User: The target is the DUF2442 domain-containing protein from Brachyspira.

Target sequence: MTFHKIKNVKALDNLILEIIFENEEIKYYDIKKLISEHKEFEILNDKTLFNLVKVDVGGYGISWNDDLDISCNTLYYSPS

Starting nanobody, numbered sequentially: EVQLVESGGRLVRTGGSLRLSCAASGFTFSIRGMGWFRQAPGKEREVVAAITSIGDTPWHADFVKGRFTISRDNAKNTVYLQMNSLKPEDTAVYYCAAGKRHNYAPTEEEYDYWGQGTQVTVSS

A model of the two together, with the target as the first chain:
């Protein structure tokens, strides 16, 4: 399995992320399911924090702070 | 107080199988990605496989693809490496490592905690 590296991420309304991969594929990821399944991510219901999302160095994931991140492959293989 | 303890390494014949285990304690296992690394004599340590904190999207290096499978059991604070179709080239000390965050990374610098290693020897 390769790393499906991320070129860009954009926070949208309703806790949706728009993700552009280096191969130019665009996927939308709804964070609400992740929050419901993993309590560690519940703080992302704070829209101020959610909107701080950035692509990690090398495109291997996205993060909101030093503690909260998601793998590029998690985003790539999730249902759109 | 942090411990990662590998087990299951032993001598095995070419074509054989092994399952390595790594028991974790002293930190919150469920919020950290995990990796398996190996170091053969005279070689640099290299990443073999990695898995996110939630257990999705396991990653495997190309040289073990189709032969090795990483998995984790967050209820038991344990990460595993199932190794099939072993070759003499797989002979190494295998280390488990705990990442800084939920994601895994391809480099050693992204891992905070390391086990002492378990020896795997594959005879011809």
């Amino acid at each position: 399995m390769t790393f499906h590296k991320i070129k860009n991420v954009k926070a949208l309304d309703n806790l949706i992320l728009e993700i552009i991969f280096e191969n130019e594929e665009i996927k939308y990821y709804d964070i609400k399911k992740l929050i419901s399944e993993h309590k560690e991510f519940e703080i992302l219901n704070d829209k101020t924090l959610f909107n701080l999302v950035k692509v990690d160095v090398g495109g291997y994931g996205i993060s909101w702070n030093d503690d909260l991140d998601i793998s590029c492959n998690t985003l790539y293989y999730s249902p759109s | 107080e942090v411990q990662l303890v590998e087990s299951g390494g032993r001598l095995v014949r070419t074509g054989g199988s092994l399952r390595l285990s790594c028991a974790a304690s002293g930190f919150t296992f469920s919020i950290r990605g995990m990796g398996w690394f190996r170091q053969a004599p005279g070689k640099e340590r290299e990443v073999v496989a990695a898995i996110t904190s939630i257990g999705d999207t396991p990653w495997h290096a190309d040289f073990v693809k189709g032969r090795f499978t990483i998995s984790r059991d967050n209820a038991k604070n344990t990460v595993y490496l199932q190794m099939n179709s072993l070759k003499p080239e797989d002979t190494a000390v295998y280390y488990c490592a705990a990442g800084k965050r939920h994601n895994y990374a391809p480099t050693e610098e992204e891992y905070d905690y390391w086990g002492q290693g378990t020896q795997v020897t594959v005879s011809s």

Reply: All structures and binding outcomes here are computed, not measured.

User: What does mutating binder arginine 101 to glycine do?

Reply: Arg101, in CDR3, forms salt bridges with target Asp56 and Asp69. Predicted affinity is lower with glycine. No reliable pose emerges, plausibly because this acidic patch loses its positive partner.

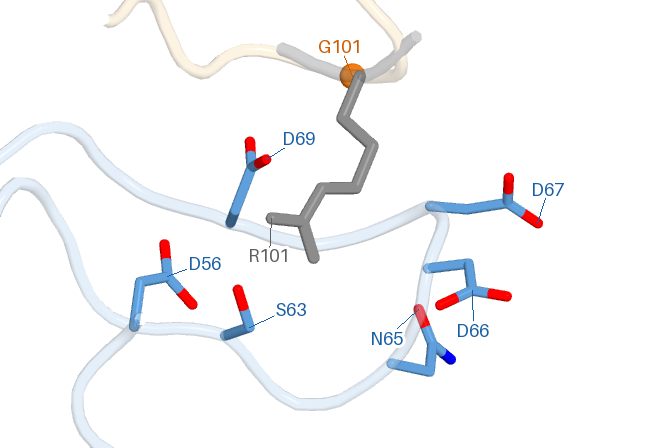
Arginine 101 to glycine near target Asp56 and Asp69, with the old side chain gray, the new orange and target residues blue. The close-ups each come from a single predicted structure, whose polar contacts are dashed; a bond that most other predictions lack is treated as absent in the text.

User: What about proline 58 to valine, tryptophan 59 to arginine and tyrosine 104 to leucine?

Reply: In CDR2, Pro58 grazes target Met1, while Trp59 lies against Met1 and Phe3. Binder Tyr104 meets target Phe3 and Asn73. This is a poorer predicted binder, with no convincing placement. Stripping two aromatic rings from around Phe3 may explain it.

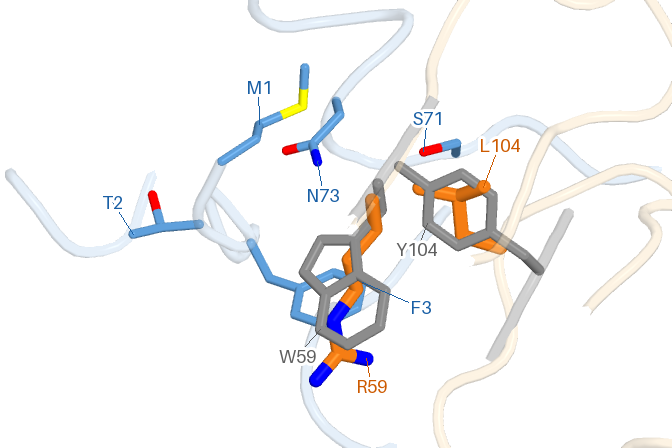
Tryptophan 59 to arginine and tyrosine 104 to leucine, overlaid on the earlier pose near target Met1, Phe3 and Asn73.

User: And isoleucine 31 to valine, threonine 52 to asparagine and histidine 102 to serine?

Reply: Ile31, in CDR1, skims target Glu40, and Thr52 skims target Ser71 and Thr74. His102 rests against target Glu40, Phe41 and Leu68. The combination is computed to be unfavorable. Its pose is uncertain, perhaps because serine cannot fill the ring's space.

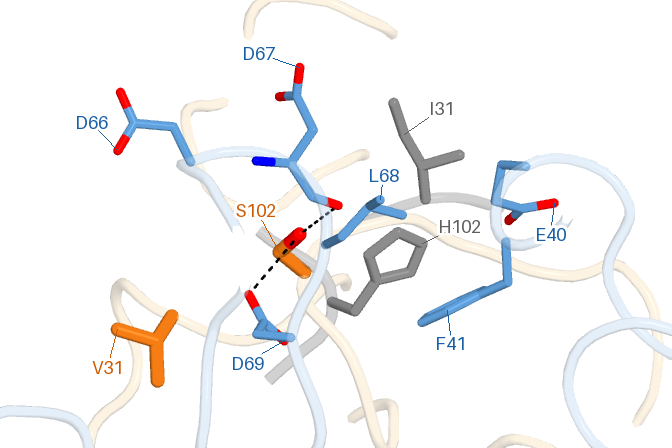
Histidine 102 to serine and isoleucine 31 to valine near target Glu40 and Phe41.

User: How about arginine 101 and histidine 102 both to serine, with asparagine 103 to arginine?

Reply: All three contact target Asp69, and Asn103 also hydrogen-bonds to target Ser71 and the Tyr60 backbone. The mutations are predicted to be harmful, so the start remains the reference. There is no dependable pose to show which matters most.

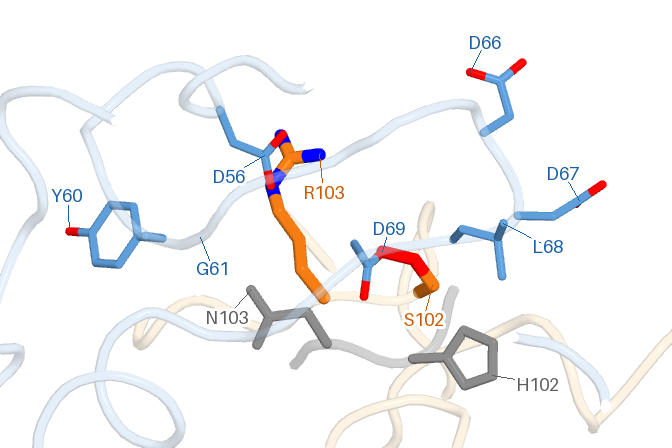
Asparagine 103 to arginine and histidine 102 to serine near target Tyr60 and Asp69.

User: What about isoleucine 31 to arginine, threonine 52 to aspartate and asparagine 103 to leucine?

Reply: Ile31 and Thr52 hardly reach the target, whereas Asn103 hydrogen-bonds to it. The modelled interface improves greatly, making this mutant the reference. Arg31 forms a salt bridge with target Glu40, and Asp52 hydrogen-bonds to target Ser71 and Thr74. Leu103 lies along the target strand at Asp69 and Ser71, keeping the backbone bond to Asp69. Both polar pairing and nonpolar packing could contribute.

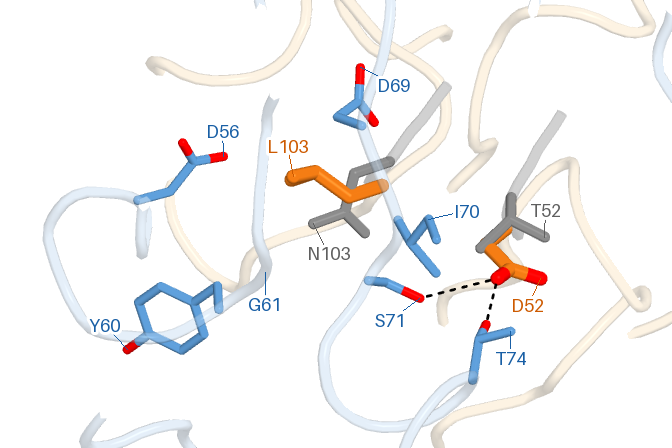
Asparagine 103 to leucine and threonine 52 to aspartate near target Asp69, Ser71 and Thr74.

User: From there, arginine 101 and histidine 102 both to serine, plus proline 106 to valine?

Reply: Arg101 pairs with target Asp56, His102 hydrogen-bonds to target Glu40, and Pro106 sits against target Phe3 and Tyr60. Predicted affinity is much lower. The mutant finds no clear pose, probably because CDR3 loses several supports together.

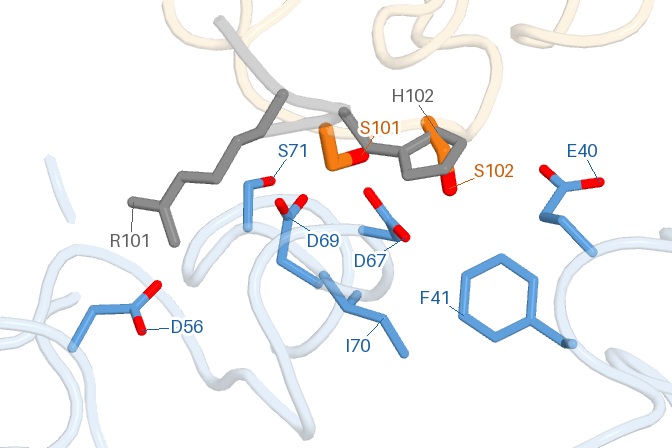
Histidine 102 and arginine 101 to serine near target Glu40, Asp56 and Asp69.

User: And arginine 31 to tyrosine, leucine 103 to asparagine and tyrosine 104 to phenylalanine?

Reply: Arg31 pairs with target Glu40, Leu103 covers the strand, and Tyr104 hydrogen-bonds to target Asn73. The modelled interface deteriorates. Tyr31 and Phe104 still touch their partners but lose those polar bonds, while Asn103 regains its bond to the target Tyr60 backbone. The missing bonds or leucine's lost packing may be responsible.

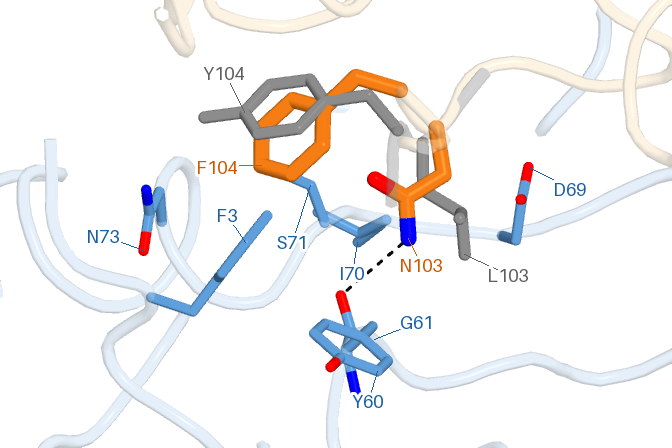
Leucine 103 to asparagine and tyrosine 104 to phenylalanine near target Tyr60, Ser71 and Asn73.

User: What of proline 58 to asparagine, histidine 102 to glutamine and proline 106 to valine?

Reply: Pro58 has no lasting contact, His102 meets target Glu40, Phe41 and Asp69, and Pro106 touches target Phe3 and Tyr60. This is a far poorer predicted binder, without a trustworthy pose. Removing the histidine ring may cost packing, and replacing prolines may loosen the loops.

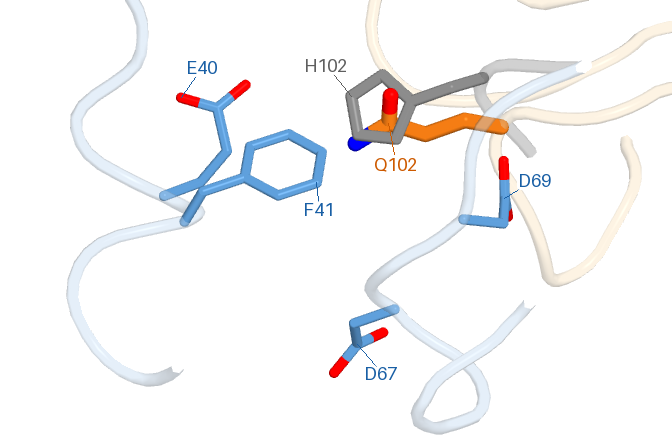
Histidine 102 to glutamine near target Glu40, Phe41 and Asp69.

User: How do aspartate 56 to glycine, arginine 101 to glycine and alanine 105 to proline fare?

Reply: Binder Asp56 lacks a stable partner, Arg101 pairs with the target's own Asp56, and Ala105 touches target Tyr60. The set is computed to be strongly unfavorable. Gly101 only brushes target Asp69, and Pro105 leaves Tyr60. The lost salt bridge is a likely contributor, given the earlier result for Gly101 alone.

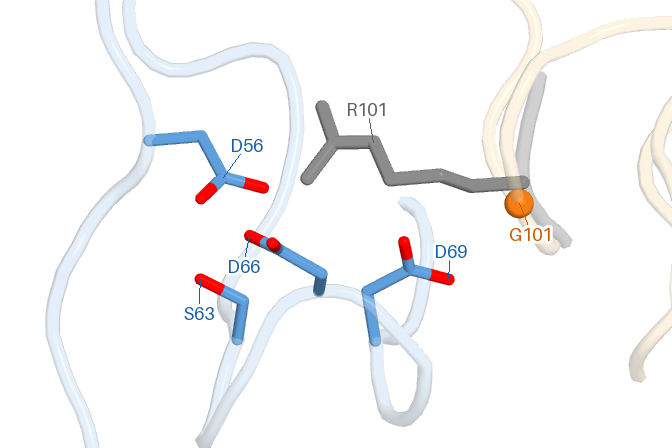
Arginine 101 to glycine near target Asp56 and Asp69.

User: And arginine 31 to histidine, aspartate 56 to glycine and threonine 57 to isoleucine?

Reply: Arg31 pairs with target Glu40, binder Asp56 remains unengaged, and Thr57 touches target Asn73 and hydrogen-bonds to Thr74. Predicted affinity is higher, and this becomes the reference. His31 stays against Glu40, Gly56 grazes Thr74, and Ile57 meets target Tyr77. Binder Ile54 also reaches target Ile70, and framework His60 gains a backbone bond to target Met1, suggesting that CDR2 settles differently.

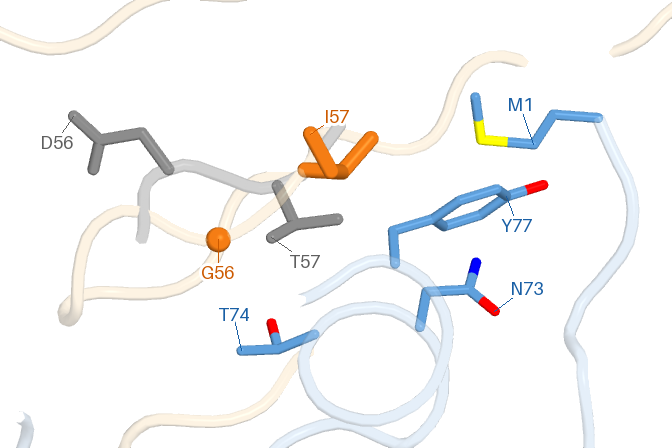
Threonine 57 to isoleucine and aspartate 56 to glycine near target Thr74 and Tyr77.

User: What about serine 53 to arginine alone?

Reply: Ser53, in CDR2, only just reaches target His38. The mutation is predicted to be very harmful. No credible pose results, possibly because arginine is too bulky here.

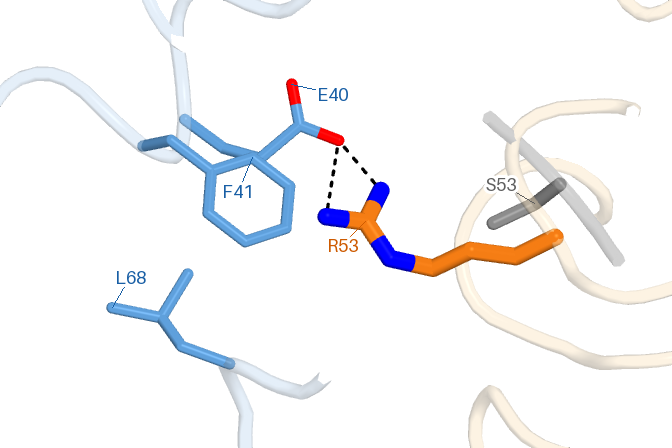
Serine 53 to arginine near target Glu40, Phe41 and Leu68.

User: And proline 58 to leucine, arginine 101 to serine and tyrosine 104 to histidine?

Reply: Pro58 brushes target Met1, Arg101 pairs with target Asp56, and Tyr104 contacts target Phe3, Ser71 and Asn73. Predicted affinity is far lower. Placement is uncertain, but the lost charge and smaller ring are plausible causes.

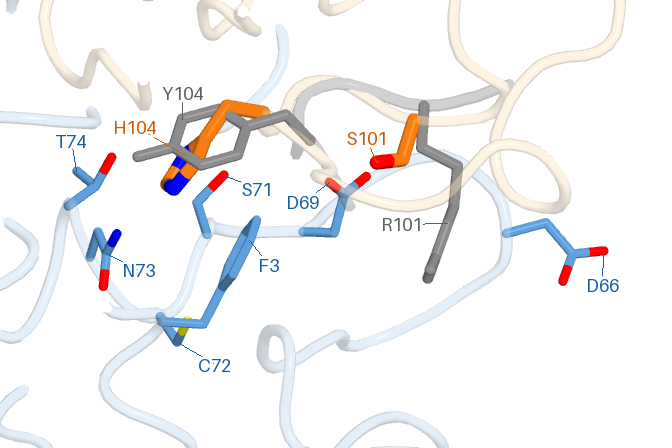
Tyrosine 104 to histidine and arginine 101 to serine, overlaid on the reference pose near target Phe3, Asp69 and Asn73.

User: How about histidine 31 to tryptophan, glycine 56 to histidine and leucine 103 to isoleucine?

Reply: His31 touches target Glu40, Gly56 skims target Thr74, and Leu103 covers the strand. The modelled interface deteriorates sharply. Trp31 hydrogen-bonds to Glu40 and Ile103 adds target Ile70, so their contacts do not explain it. However, His56 finds no partner, and the recent binder Ile54 and His60 gains vanish, hinting that CDR2 shifts.

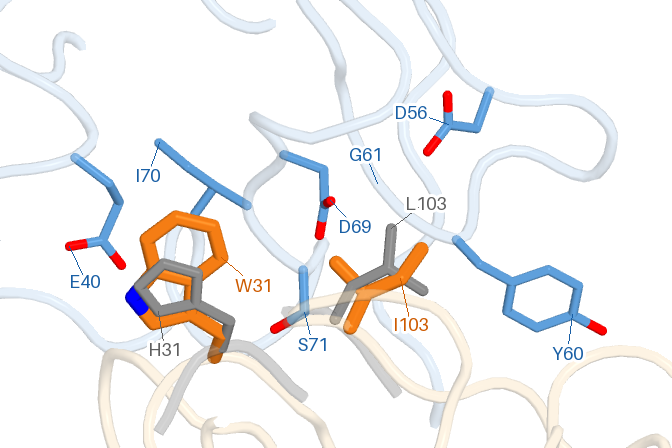
Leucine 103 to isoleucine and histidine 31 to tryptophan near target Glu40, Asp69 and Ile70.

User: What does histidine 102 to serine do by itself?

Reply: His102 nestles against target Glu40, Phe41 and Asp69 and hydrogen-bonds to the Asp67 backbone. Serine is computed to be highly unfavorable, leaving no reliable pose. This isolates the histidine's importance, probably as a ring that both fills space and hydrogen-bonds.

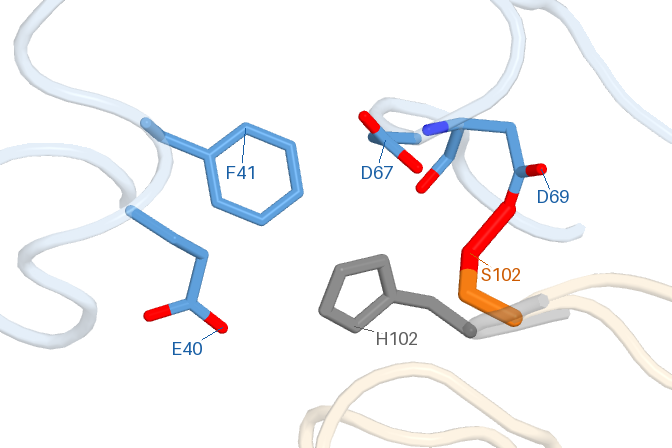
Histidine 102 to serine near target Glu40, Phe41, Asp67 and Asp69.

User: And arginine 101 to serine, leucine 103 to arginine and tyrosine 104 to histidine?

Reply: Arg101 pairs with target Asp56, Leu103 lies on the strand, and Tyr104 bonds to target Asn73. The mutant is a much poorer predicted binder. Arg103 forms salt bridges with target Asp56 and Asp69, and Ser101 bonds to Asp69, but His104 loses the tyrosine's hydrogen bonds. Relocating the charge apparently cannot offset the other losses.

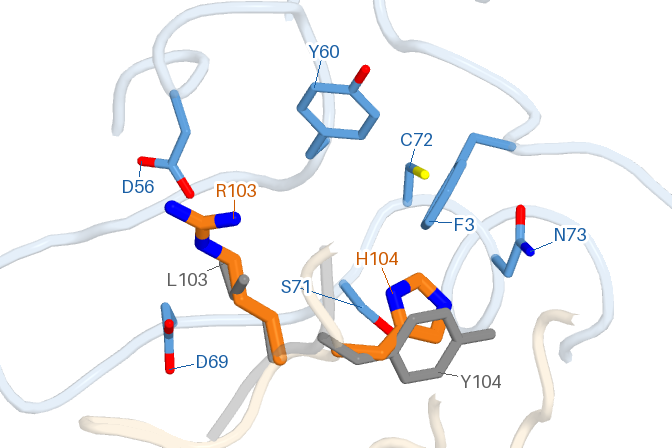
Leucine 103 to arginine and tyrosine 104 to histidine near target Asp56, Asp69 and Asn73.

User: What about isoleucine 57 to threonine?

Reply: Ile57 leans on Tyr77 in a target helix. Restoring threonine is predicted to be helpful, and this mutant becomes the reference. Thr57 keeps that contact, and binder Leu103 adds target Ile70, though these contacts hardly explain the gain. The earlier improvement involving Ile57 therefore probably came from His31, Gly56 or both.

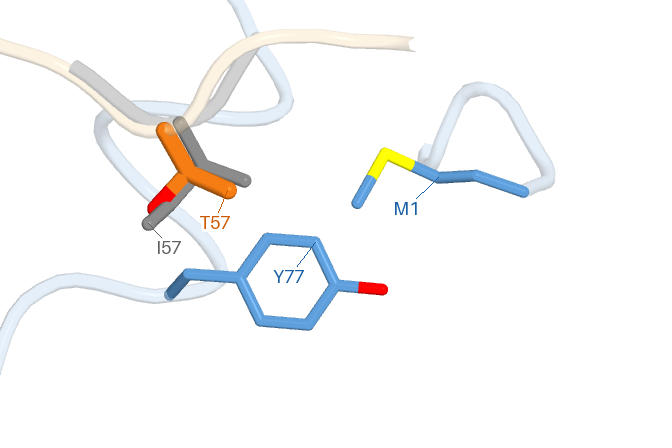
Isoleucine 57 to threonine near target Met1 and Tyr77.

User: Which design is best overall?

Reply: This latest reference, a far better predicted binder than the start, with a confidently modelled interface. It differs by carrying His31, Asp52, Gly56 and Leu103.

Its sequence: EVQLVESGGRLVRTGGSLRLSCAASGFTFSHRGMGWFRQAPGKEREVVAAIDSIGGTPWHADFVKGRFTISRDNAKNTVYLQMNSLKPEDTAVYYCAAGKRHLYAPTEEEYDYWGQGTQVTVSS

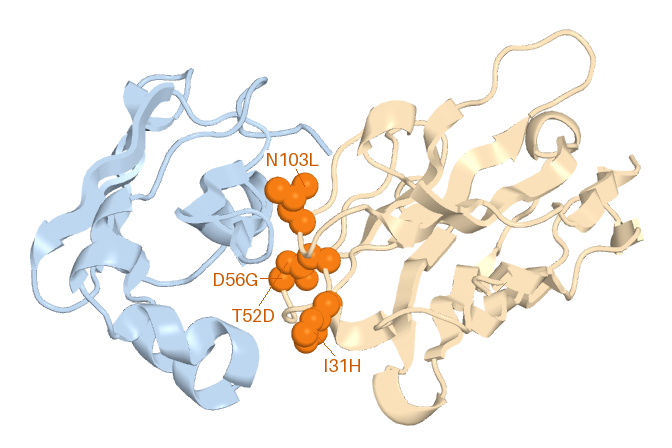
The whole complex, with target pale blue, binder pale orange and side chains differing from the start as orange spheres.

User: What does this target want from a binder?

Reply: The predictions favor a CDR3 backbone bonded along the target strand from Asp69 to Ser71. Single mutations support a positive Arg101 facing target Asp56 and a His102 ring beside target Glu40 and Phe41. Combined mutations suggest nonpolar Leu103 on the strand, with Trp59, Tyr104 and Pro106 around target Phe3.

In CDR2, the favored design places hydrophobic Ile54 against target Leu34, Phe41 and Ile70, hydrogen-bonding Asp52 at target Thr74, and glycine at 56. Threonine is preferred to isoleucine at 57.

The predictions disfavor arginine at binder position 53 and small side chains at 101 or 102. Extra salt bridges do not guarantee higher predicted affinity when neighboring contacts are lost.